The target was YsaB, an uncharacterized lipoprotein from Escherichia coli O157:H7, and the binder was an antibody Fv.

Target sequence: CSTPSPVQKAQRVKVDPLRSLNMEALCKDQAAKRYNTGEQKIDVTAFEQFQGSYEMRGYTFRKEQFVCSFDADGHFLHLSMR

Starting Fv: VH: QVQLQESGPGLVKPSETLSLTCTVSGFSSSTRLYHWVRQAPGKGLEWLGVINNKGIPVYNTPFTSRLTISVDTSKNQFSLKLSSVTAADTAVYYCARSIDVAFEHWGQGTLVTVSS VL: EIVLTQSPDFQSVTPKEKVTITCRASQSVYKFLHWYQQKPDQSPKLLIKHVSTLQSGIPSRFSGSGSGTDFTLTINSLEAEDAATYYCQQSDGSPITFGQGTKLEIK

Here is the predicted structure of the unmutated complex.
């Protein structure tokens, strides 16, 4: 495919370690529930900050991709299945 | 239903190591955060630190040199070791669990007295 | 370190009246502010999470408001069972900190 989707640019900023731990835990919890599987079968592979939001990306053991979105305050907004 | 229960010696001598274990029913080492919080008699609450499912801790700064938090998923337990204790470490010690760093579940607390 | 200062330290209150407790943060904690109730010889109990989200099993007379640096816990019609010490807690940054506590007694 010669026409890629618009690239979403993340601002790489230093994130407080406690916020990272908290968001990872929330995202894994939501993914485990959505995919009806154990959280030990969920792998979070990326964490990015955007203007006004955060995203975490991951996979289940069955290679199902998901994205967890958080607002600027770190509240969970949405898990998007890909 | 999640329940947390602290266990360990209630009396520790000065300069020794305070060691406590929290046993968690319904332990989830991959999606929950496990904290230690203490409360000196008649005083407020003091957060000591947290550990995740991978054994990665974050410690409150004054305790960085003396505090070790660890997890044993095979026993559904996480532990606290605080070295070189003094009378100032006398407190009720609570274990607690969070999803988003608000403490939804607390143990009943255990008093640890540091005295000769 | 983010310091949380509660006001008042102590309040003696008549049943059925409205009580407000404030928590002021030394810097913005956005909405990462939570409220706990602790009765003598008991563990703290989470009342309100993220400023205003009332937890399951907590009576609707409890509410929270605020943002940034100034937060309020309100008990609309005080009951005798509400005599306790109340704490605010922030989770915006390490280290996690609590307010010094507000003790409520019933007249």
């Amino acid at each position: 495919c010669s026409t890629p989707s618009p690239v979403q640019k993340a601002q790489r900023v230093k994130v407080d370690p406690l916020r990272s731990l908290n968001m990872e835990a929330l995202c894994k919890d939501q993914a485990a529930k959505r995919y009806n599987t154990g959280e030990q079968k969920i792998d979070v592979t990326a964490f990015e900050q955007f203007q006004g939001s955060y995203e975490m990306r991951g996979y289940t053991f069955r290679k199902e991709q998901f994205v967890c979105s958080f607002d600027a305050d770190g509240h969970f907004l949405h898990l998007s299945m890909r | 239903q999640v329940q947390l229960q602290e266990s360990g010696p209630g009396l520790v001598k000065p300069s020794e190591t305070l060691s406590l274990t929290c046993t968690v029913s319904g332990f989830s080492s991959s999606t929950r955060l496990y904290h230690w919080v203490r409360q000196a008699p008649g005083k407020g609450l003091e957060w000591l630190g947290v550990i995740n499912n991978k054994g990665i801790p974050v410690y409150n700064t004054p305790f960085t040199s003396r505090l070790t938090i660890s997890v044993d998923t095979s026993k559904n337990q996480f532990s606290l070791k605080l070295s070189s204790v003094t009378a100032a470490d006398t407190a009720v010690y609570y274990c607690a669990r969070s999803i988003d760093v608000a403490f939804e579940h607390w143990g009943q607390g255990t008093l640890v007295t540091v005295s000769s | 370190e983010i310091v949380l200062t509660q006001s008042p330290d102590f309040q003696s209150v008549t049943p059925k009246e409205k009580v407000t407790i404030t928590c002021r943060a030394s810097q913005s904690v956005y909405k990462f502010l939570h409220w706990y109730q602790q009765k003598p010889d008991q563990s703290p109990k989470l009342l309100i999470k993220h400023v205003s989200t009332l937890q399951s099993g907590i009576p609707s007379r409890f509410s929270g408001s605020g943002s940034g640096t100034d937060f309020t816990l309100t008990i609309n019609s005080l009951e005798a069972e509400d005599a306790a010490t109340y704490y605010c807690q922030q989770s915006d940054g390490s280290p996690i900190t609590f307010g010094q506590g507000t003790k409520l007694e019933i007249k």

The site comprised target helix residues from P17 to D29 plus E39, strand residues V44, G74 and H75, and loop residues D16 and D73. Numbering ran sequentially along each chain. All structures were computed, so every binding effect was a prediction rather than a measurement.

The light-chain I96F mutant's predicted affinity stayed as poor as the parent's. Neither had a reliable pose, so the larger aromatic side chain in CDR-L3 could not be judged by its contacts.

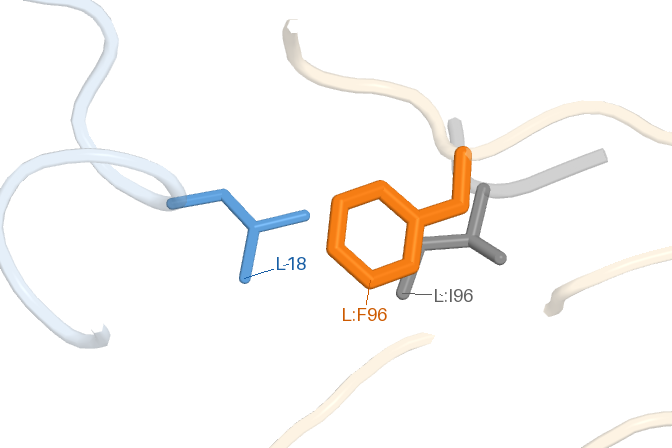
Light-chain I96F near target L18, with the old side chain gray, the new one orange and the target blue. These views use one predicted model apiece and draw its polar contacts as dashes; some don't hold up in repeat predictions, and the text doesn't count them.

The takeaway for light-chain D92A was that predicted binding remained equally poor. Removing this CDR-L3 carboxylate left the Fv's placement uncertain.

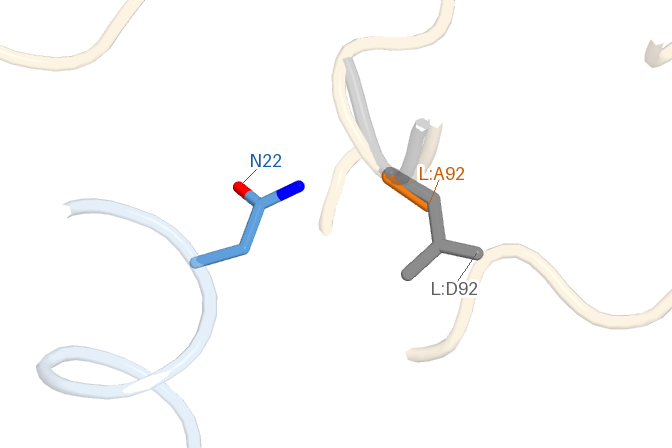
Light-chain D92A near target N22, with the parent overlaid on the new pose.

In the light-chain H50T mutant, modeled recognition of the target was just as poor. A smaller polar side chain in CDR-L2 did not settle the pose, and the starting Fv remained the parent.

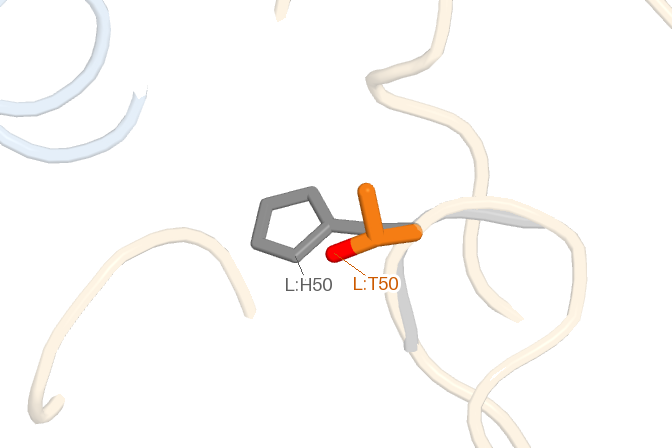
Light-chain H50T, with the parent overlaid on the new pose.

Light-chain K31D appeared to improve predicted binding greatly. The Fv now took a defined pose, with the CDR-L1 aspartate resting against target H75 and hydrogen-bonding to it. A short hydrogen-bond acceptor probably suited the histidine better than a long, positive lysine. This mutant became the parent.

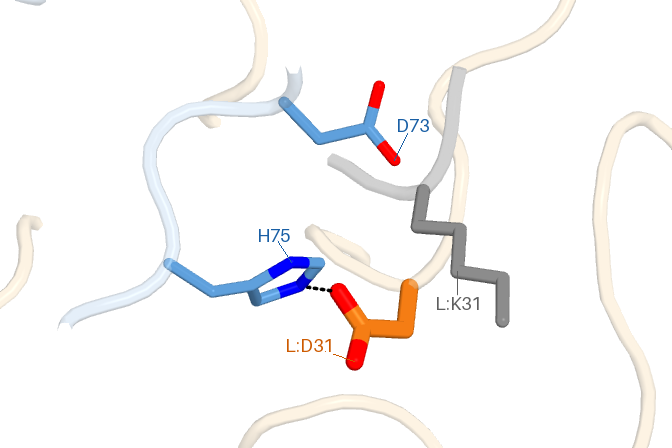
Light-chain K31D with target D73 and H75.

Adding heavy-chain S29N+S30Y and light-chain S94N was expected to make little difference to binding. Heavy-chain N29 lay against target E39 without serine's hydrogen bond, and heavy-chain Y30 lost an already marginal contact. Light-chain N94 kept the backbone hydrogen bond to target D16, which did not require serine's hydroxyl. The parent was retained.

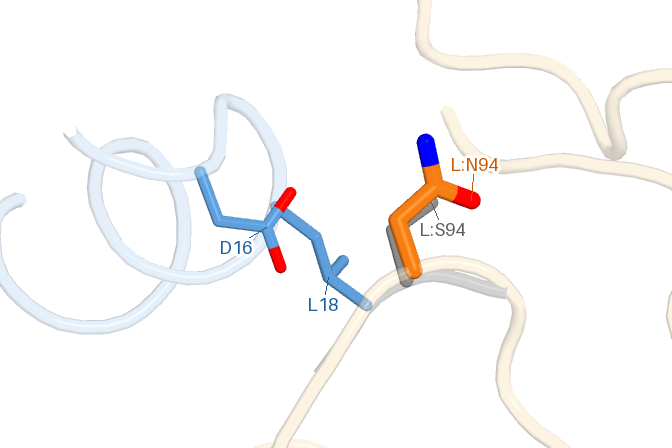
Light-chain S94N with target D16 and L18.

With heavy-chain T31H and light-chain I96L, predicted affinity sank below the parent's. The CDR-H1 threonine had contacted target K28, D29 and E39. Histidine left D29, reached Q40 and I42, and hydrogen-bonded to the target backbone, while heavy-chain S29 lost its bond to target E39. Leucine still met target L18. The CDR-H1 rearrangement may have been costly, but neither mutation was isolated.

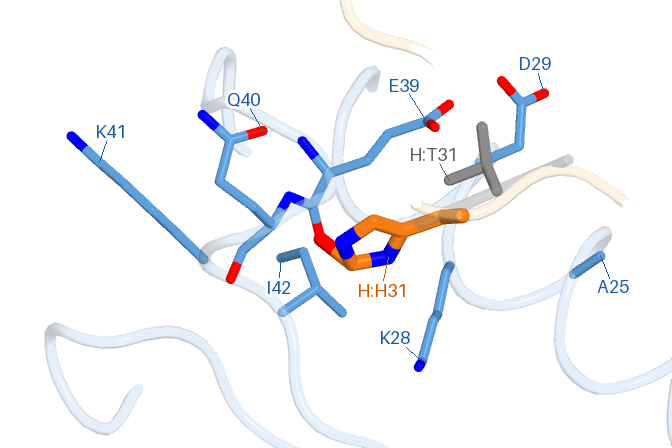
Heavy-chain T31H with target K28, D29, E39, Q40 and I42.

For light-chain G93E+S94N+I96W, the takeaway was that modeled binding deteriorated. Glutamate only grazed target D16, asparagine lacked the parent's backbone bond to D16, and tryptophan extended from target L18 to N22. The salt bridge from heavy-chain K54 to target E24 also disappeared, suggesting that a bulkier CDR-L3 had shifted the Fv.

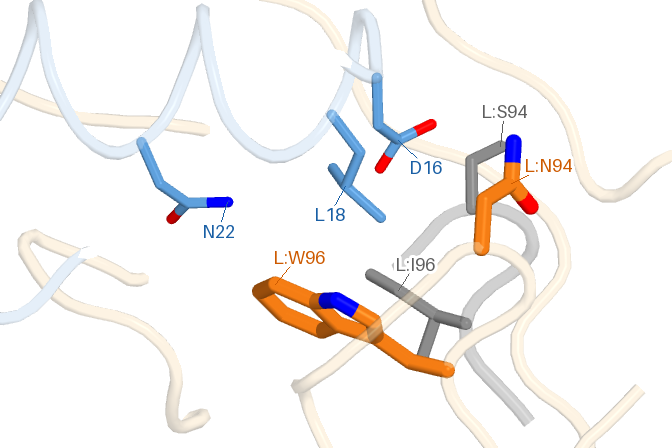
Light-chain S94N+I96W with target D16, L18 and N22.

In the light-chain F32N mutant, predicted recognition was intact. The CDR-L1 phenylalanine had lain against target D73 and H75, whereas asparagine hydrogen-bonded to the D73 backbone. The polar contact may have offset the lost ring packing, and the parent was kept.

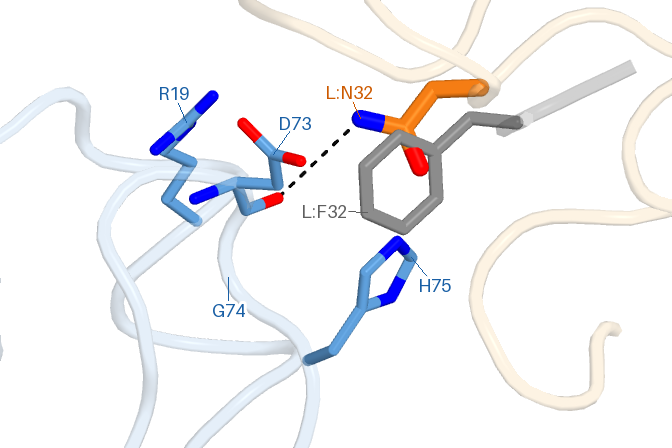
Light-chain F32N with target R19, D73, G74 and H75.

Heavy-chain T31Y+V58M+I99T appeared to impair predicted binding severely. In the parent, the threonine had hydrogen-bonded to target E39, the valine had covered P17 and L21, and the isoleucine had touched D29. With all three heavy-chain CDRs altered and no dependable pose, the cause could not be assigned.

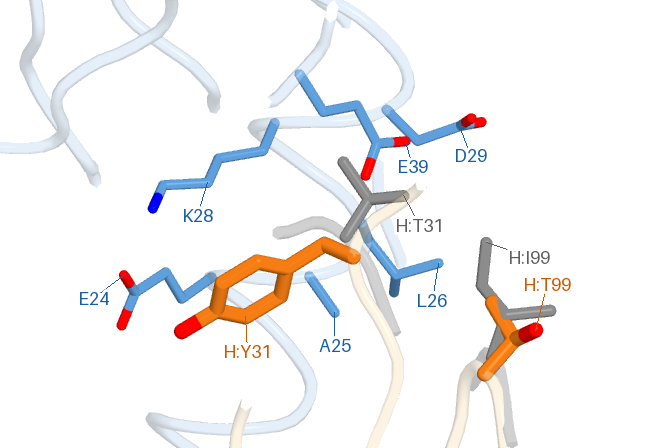
Heavy-chain T31Y+I99T with target K28, D29 and E39.

Adding light-chain S94R was expected to make binding far weaker. The serine's backbone had hydrogen-bonded to target D16, but the mutant could not be placed reliably. Despite the nearby acid, a long, charged arginine probably did not fit this part of CDR-L3.

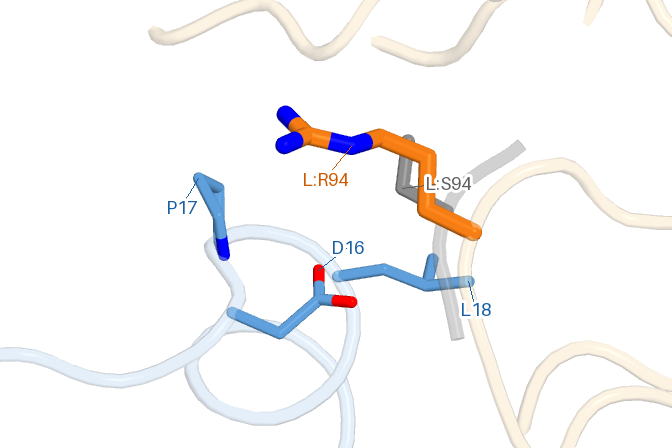
Light-chain S94R with target D16, P17 and L18.

The heavy-chain I56Y mutant's predicted affinity stayed about level with the parent's. The CDR-H2 isoleucine had packed against target L21, while tyrosine only brushed L21 and T3. Close packing here seemed dispensable, and the mutation was not kept.

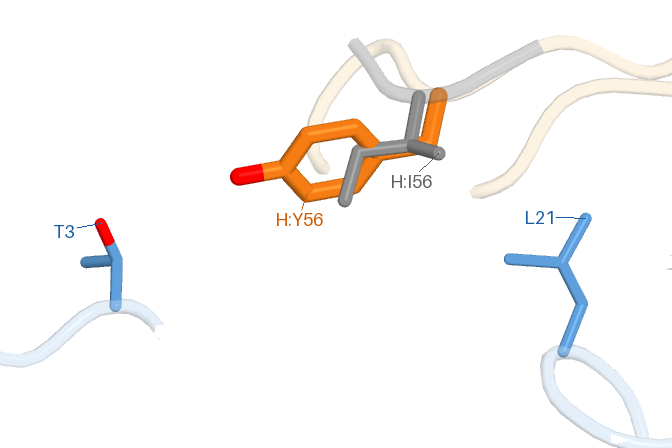
Heavy-chain I56Y with target T3 and L21.

The takeaway for heavy-chain N53D+D100V with light-chain Y30R was that computed binding deteriorated. The new aspartate formed a salt bridge with target K28 but approached E24. Likewise, arginine paired with target D73 but approached R19. Valine lost the parent's hydrogen bonds to target N22. Repulsion and lost polar contacts may together have outweighed the new bridges.

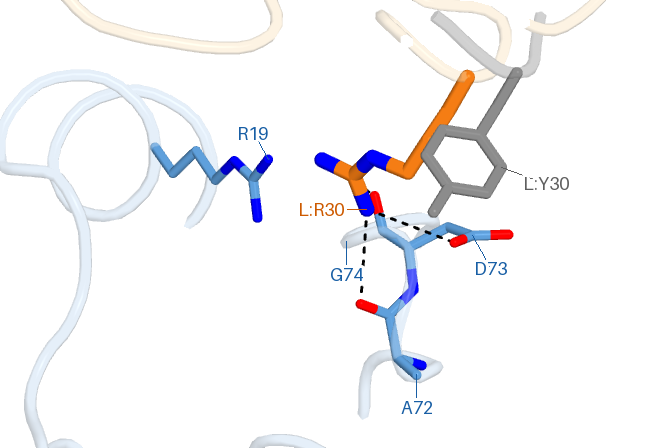
Light-chain Y30R with target R19, A72, D73 and G74.

In the mutant combining heavy-chain V58E and light-chain I96R, predicted recognition was far poorer. Valine had covered target P17 and L21, and isoleucine had covered L18. No reliable pose remained, probably because one or both charges were poorly tolerated against this hydrophobic patch.

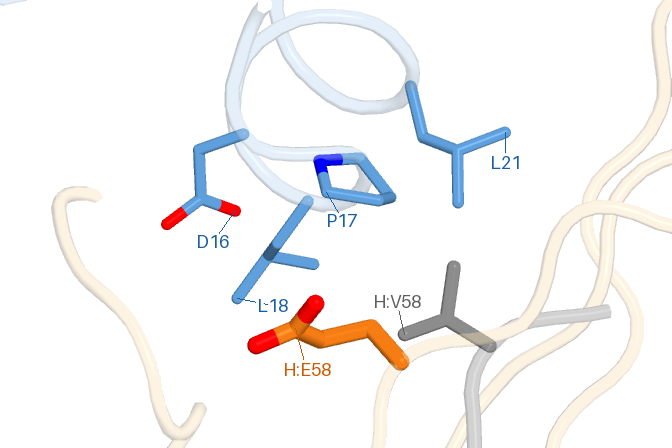
Heavy-chain V58E with target D16, P17, L18 and L21.

Light-chain Y30T appeared to improve predicted binding. Threonine contacted target D73 as tyrosine had, and heavy-chain D100 lost a backbone bond to target N22, so the contacts did not explain the gain. A small neutral side chain may simply have fitted CDR-L1 more easily. This mutant became the parent.

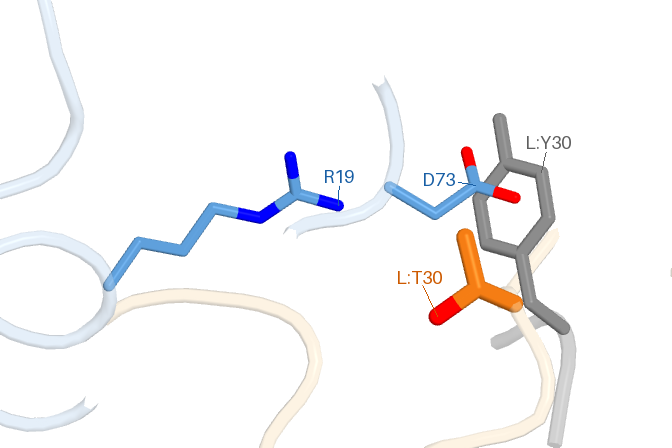
Light-chain Y30T with target R19 and D73.

Adding light-chain F32W was expected to leave binding about the same. Tryptophan kept the contact with target H75, reached G74 and exchanged packing on D73 for a hydrogen bond to its backbone. The trade seemed even, and the parent was retained.

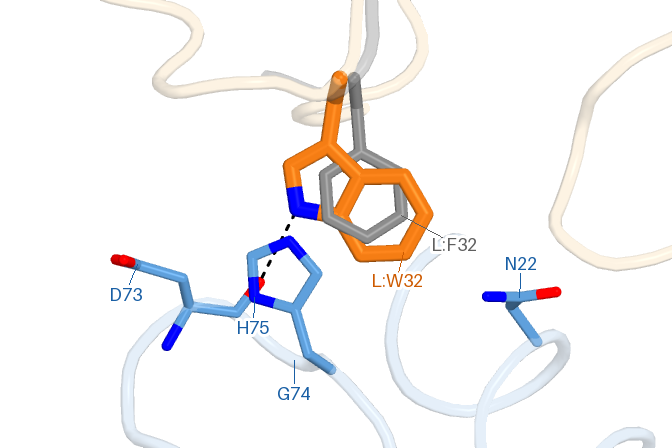
Light-chain F32W with target N22, D73, G74 and H75.

With heavy-chain S30A+V101L and light-chain F32Y, predicted affinity rose above the parent's. Alanine lost serine's backbone bond to target E39, leucine kept valine's partners L18 and N22, and tyrosine retained H75 but left D73. The larger CDR-H3 leucine may have filled its space better, although it was not tested alone. This mutant became the parent.

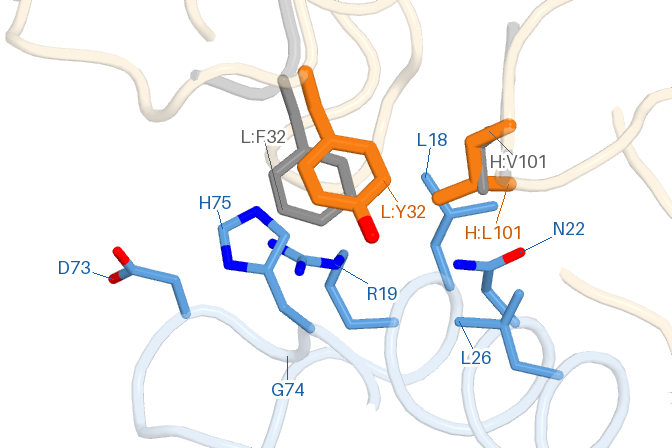
Light-chain F32Y and heavy-chain V101L with target L18, N22, D73 and H75.

The takeaway for heavy-chain A30S was that predicted binding held steady. Both side chains only skimmed target D29 and E39, suggesting that the preceding gain came from one or both of the other mutations. Heavy-chain T31 lost its hydrogen bonds to target E39, and heavy-chain R32 its salt bridge to target D29, at no evident cost. Alanine was kept.

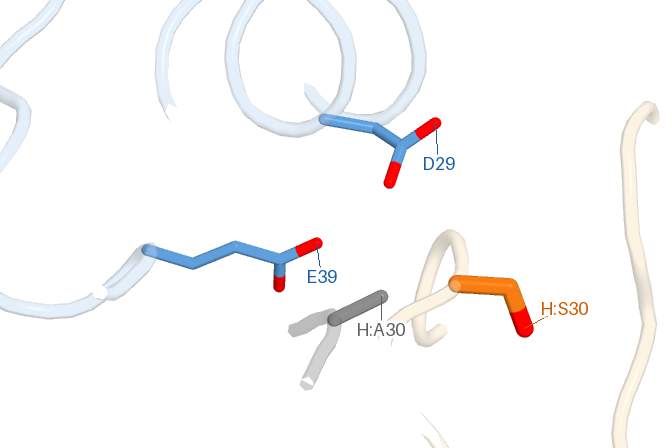
Heavy-chain A30S with target D29 and E39.

In the mutant combining heavy-chain A30S and light-chain Y32W, modeled recognition was poorer. Tyrosine had rested on target H75, while tryptophan spread across D73, G74 and H75 and bonded to the D73 backbone. Since the serine alone had been neutral, tryptophan or the combination was probably responsible, though the contacts did not show why.

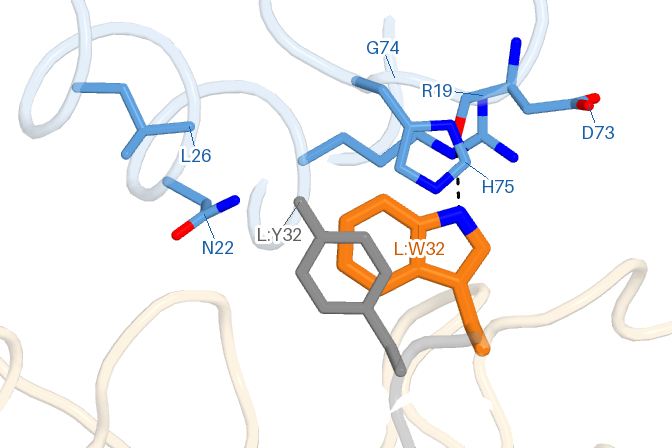
Light-chain Y32W with target D73, G74 and H75.

Heavy-chain S28I+D100N appeared to improve predicted binding. Isoleucine grazed target E39 where serine had made no steady contact, and heavy-chain F27 now packed against E39. Asparagine preserved aspartate's hydrogen bond to target N22 and contact with L26, possibly at a lower cost of burial because it was uncharged. Neither mutation was isolated, and both were kept.

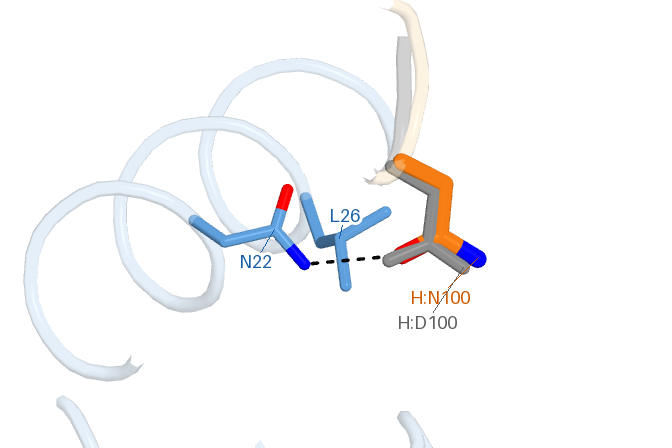
Heavy-chain D100N with target N22 and L26.

The best design carried heavy-chain S28I+S30A+D100N+V101L and light-chain Y30T+K31D+F32Y. It had a confidently modeled interface and was predicted to bind far better than the start.

Final Fv: VH: QVQLQESGPGLVKPSETLSLTCTVSGFISATRLYHWVRQAPGKGLEWLGVINNKGIPVYNTPFTSRLTISVDTSKNQFSLKLSSVTAADTAVYYCARSINLAFEHWGQGTLVTVSS VL: EIVLTQSPDFQSVTPKEKVTITCRASQSVTDYLHWYQQKPDQSPKLLIKHVSTLQSGIPSRFSGSGSGTDFTLTINSLEAEDAATYYCQQSDGSPITFGQGTKLEIK

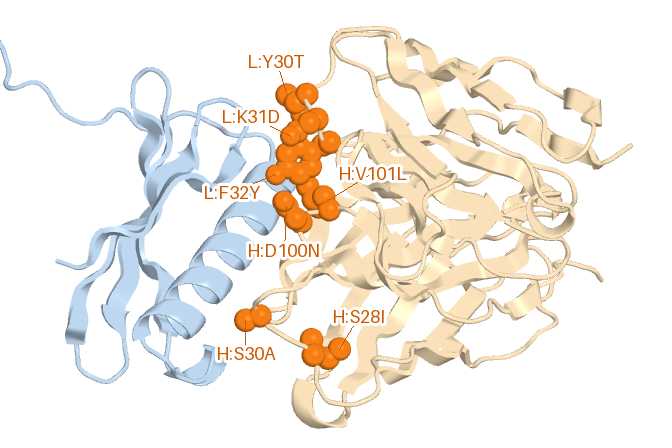
The final complex, with the target pale blue, the binder pale orange and the changed side chains as orange spheres.

The predictions most clearly favored aspartate at light-chain 31 against target H75, with a small threonine at light-chain 30 beside target D73. Light-chain 32 tolerated several side chains, with tyrosine in the best design. The target's hydrophobic P17, L18 and L21 were best covered by aliphatic residues at heavy-chain 58 and 101 and light-chain 96.

Polar contacts surrounded that patch. Heavy-chain N100 bonded to target N22, heavy-chain K54 paired with target E24, and heavy-chain S29 and the A30 backbone engaged target E39. Light-chain D92 paired with target R19, and the backbone of a compact light-chain S94 reached target D16.

The predictions disfavored lysine at light-chain 31 and arginine at light-chain 94. With less certainty, because these mutations came in groups, they also disfavored charges on the hydrophobic patch, rings at heavy-chain 31, and new salt bridges that brought like charges together.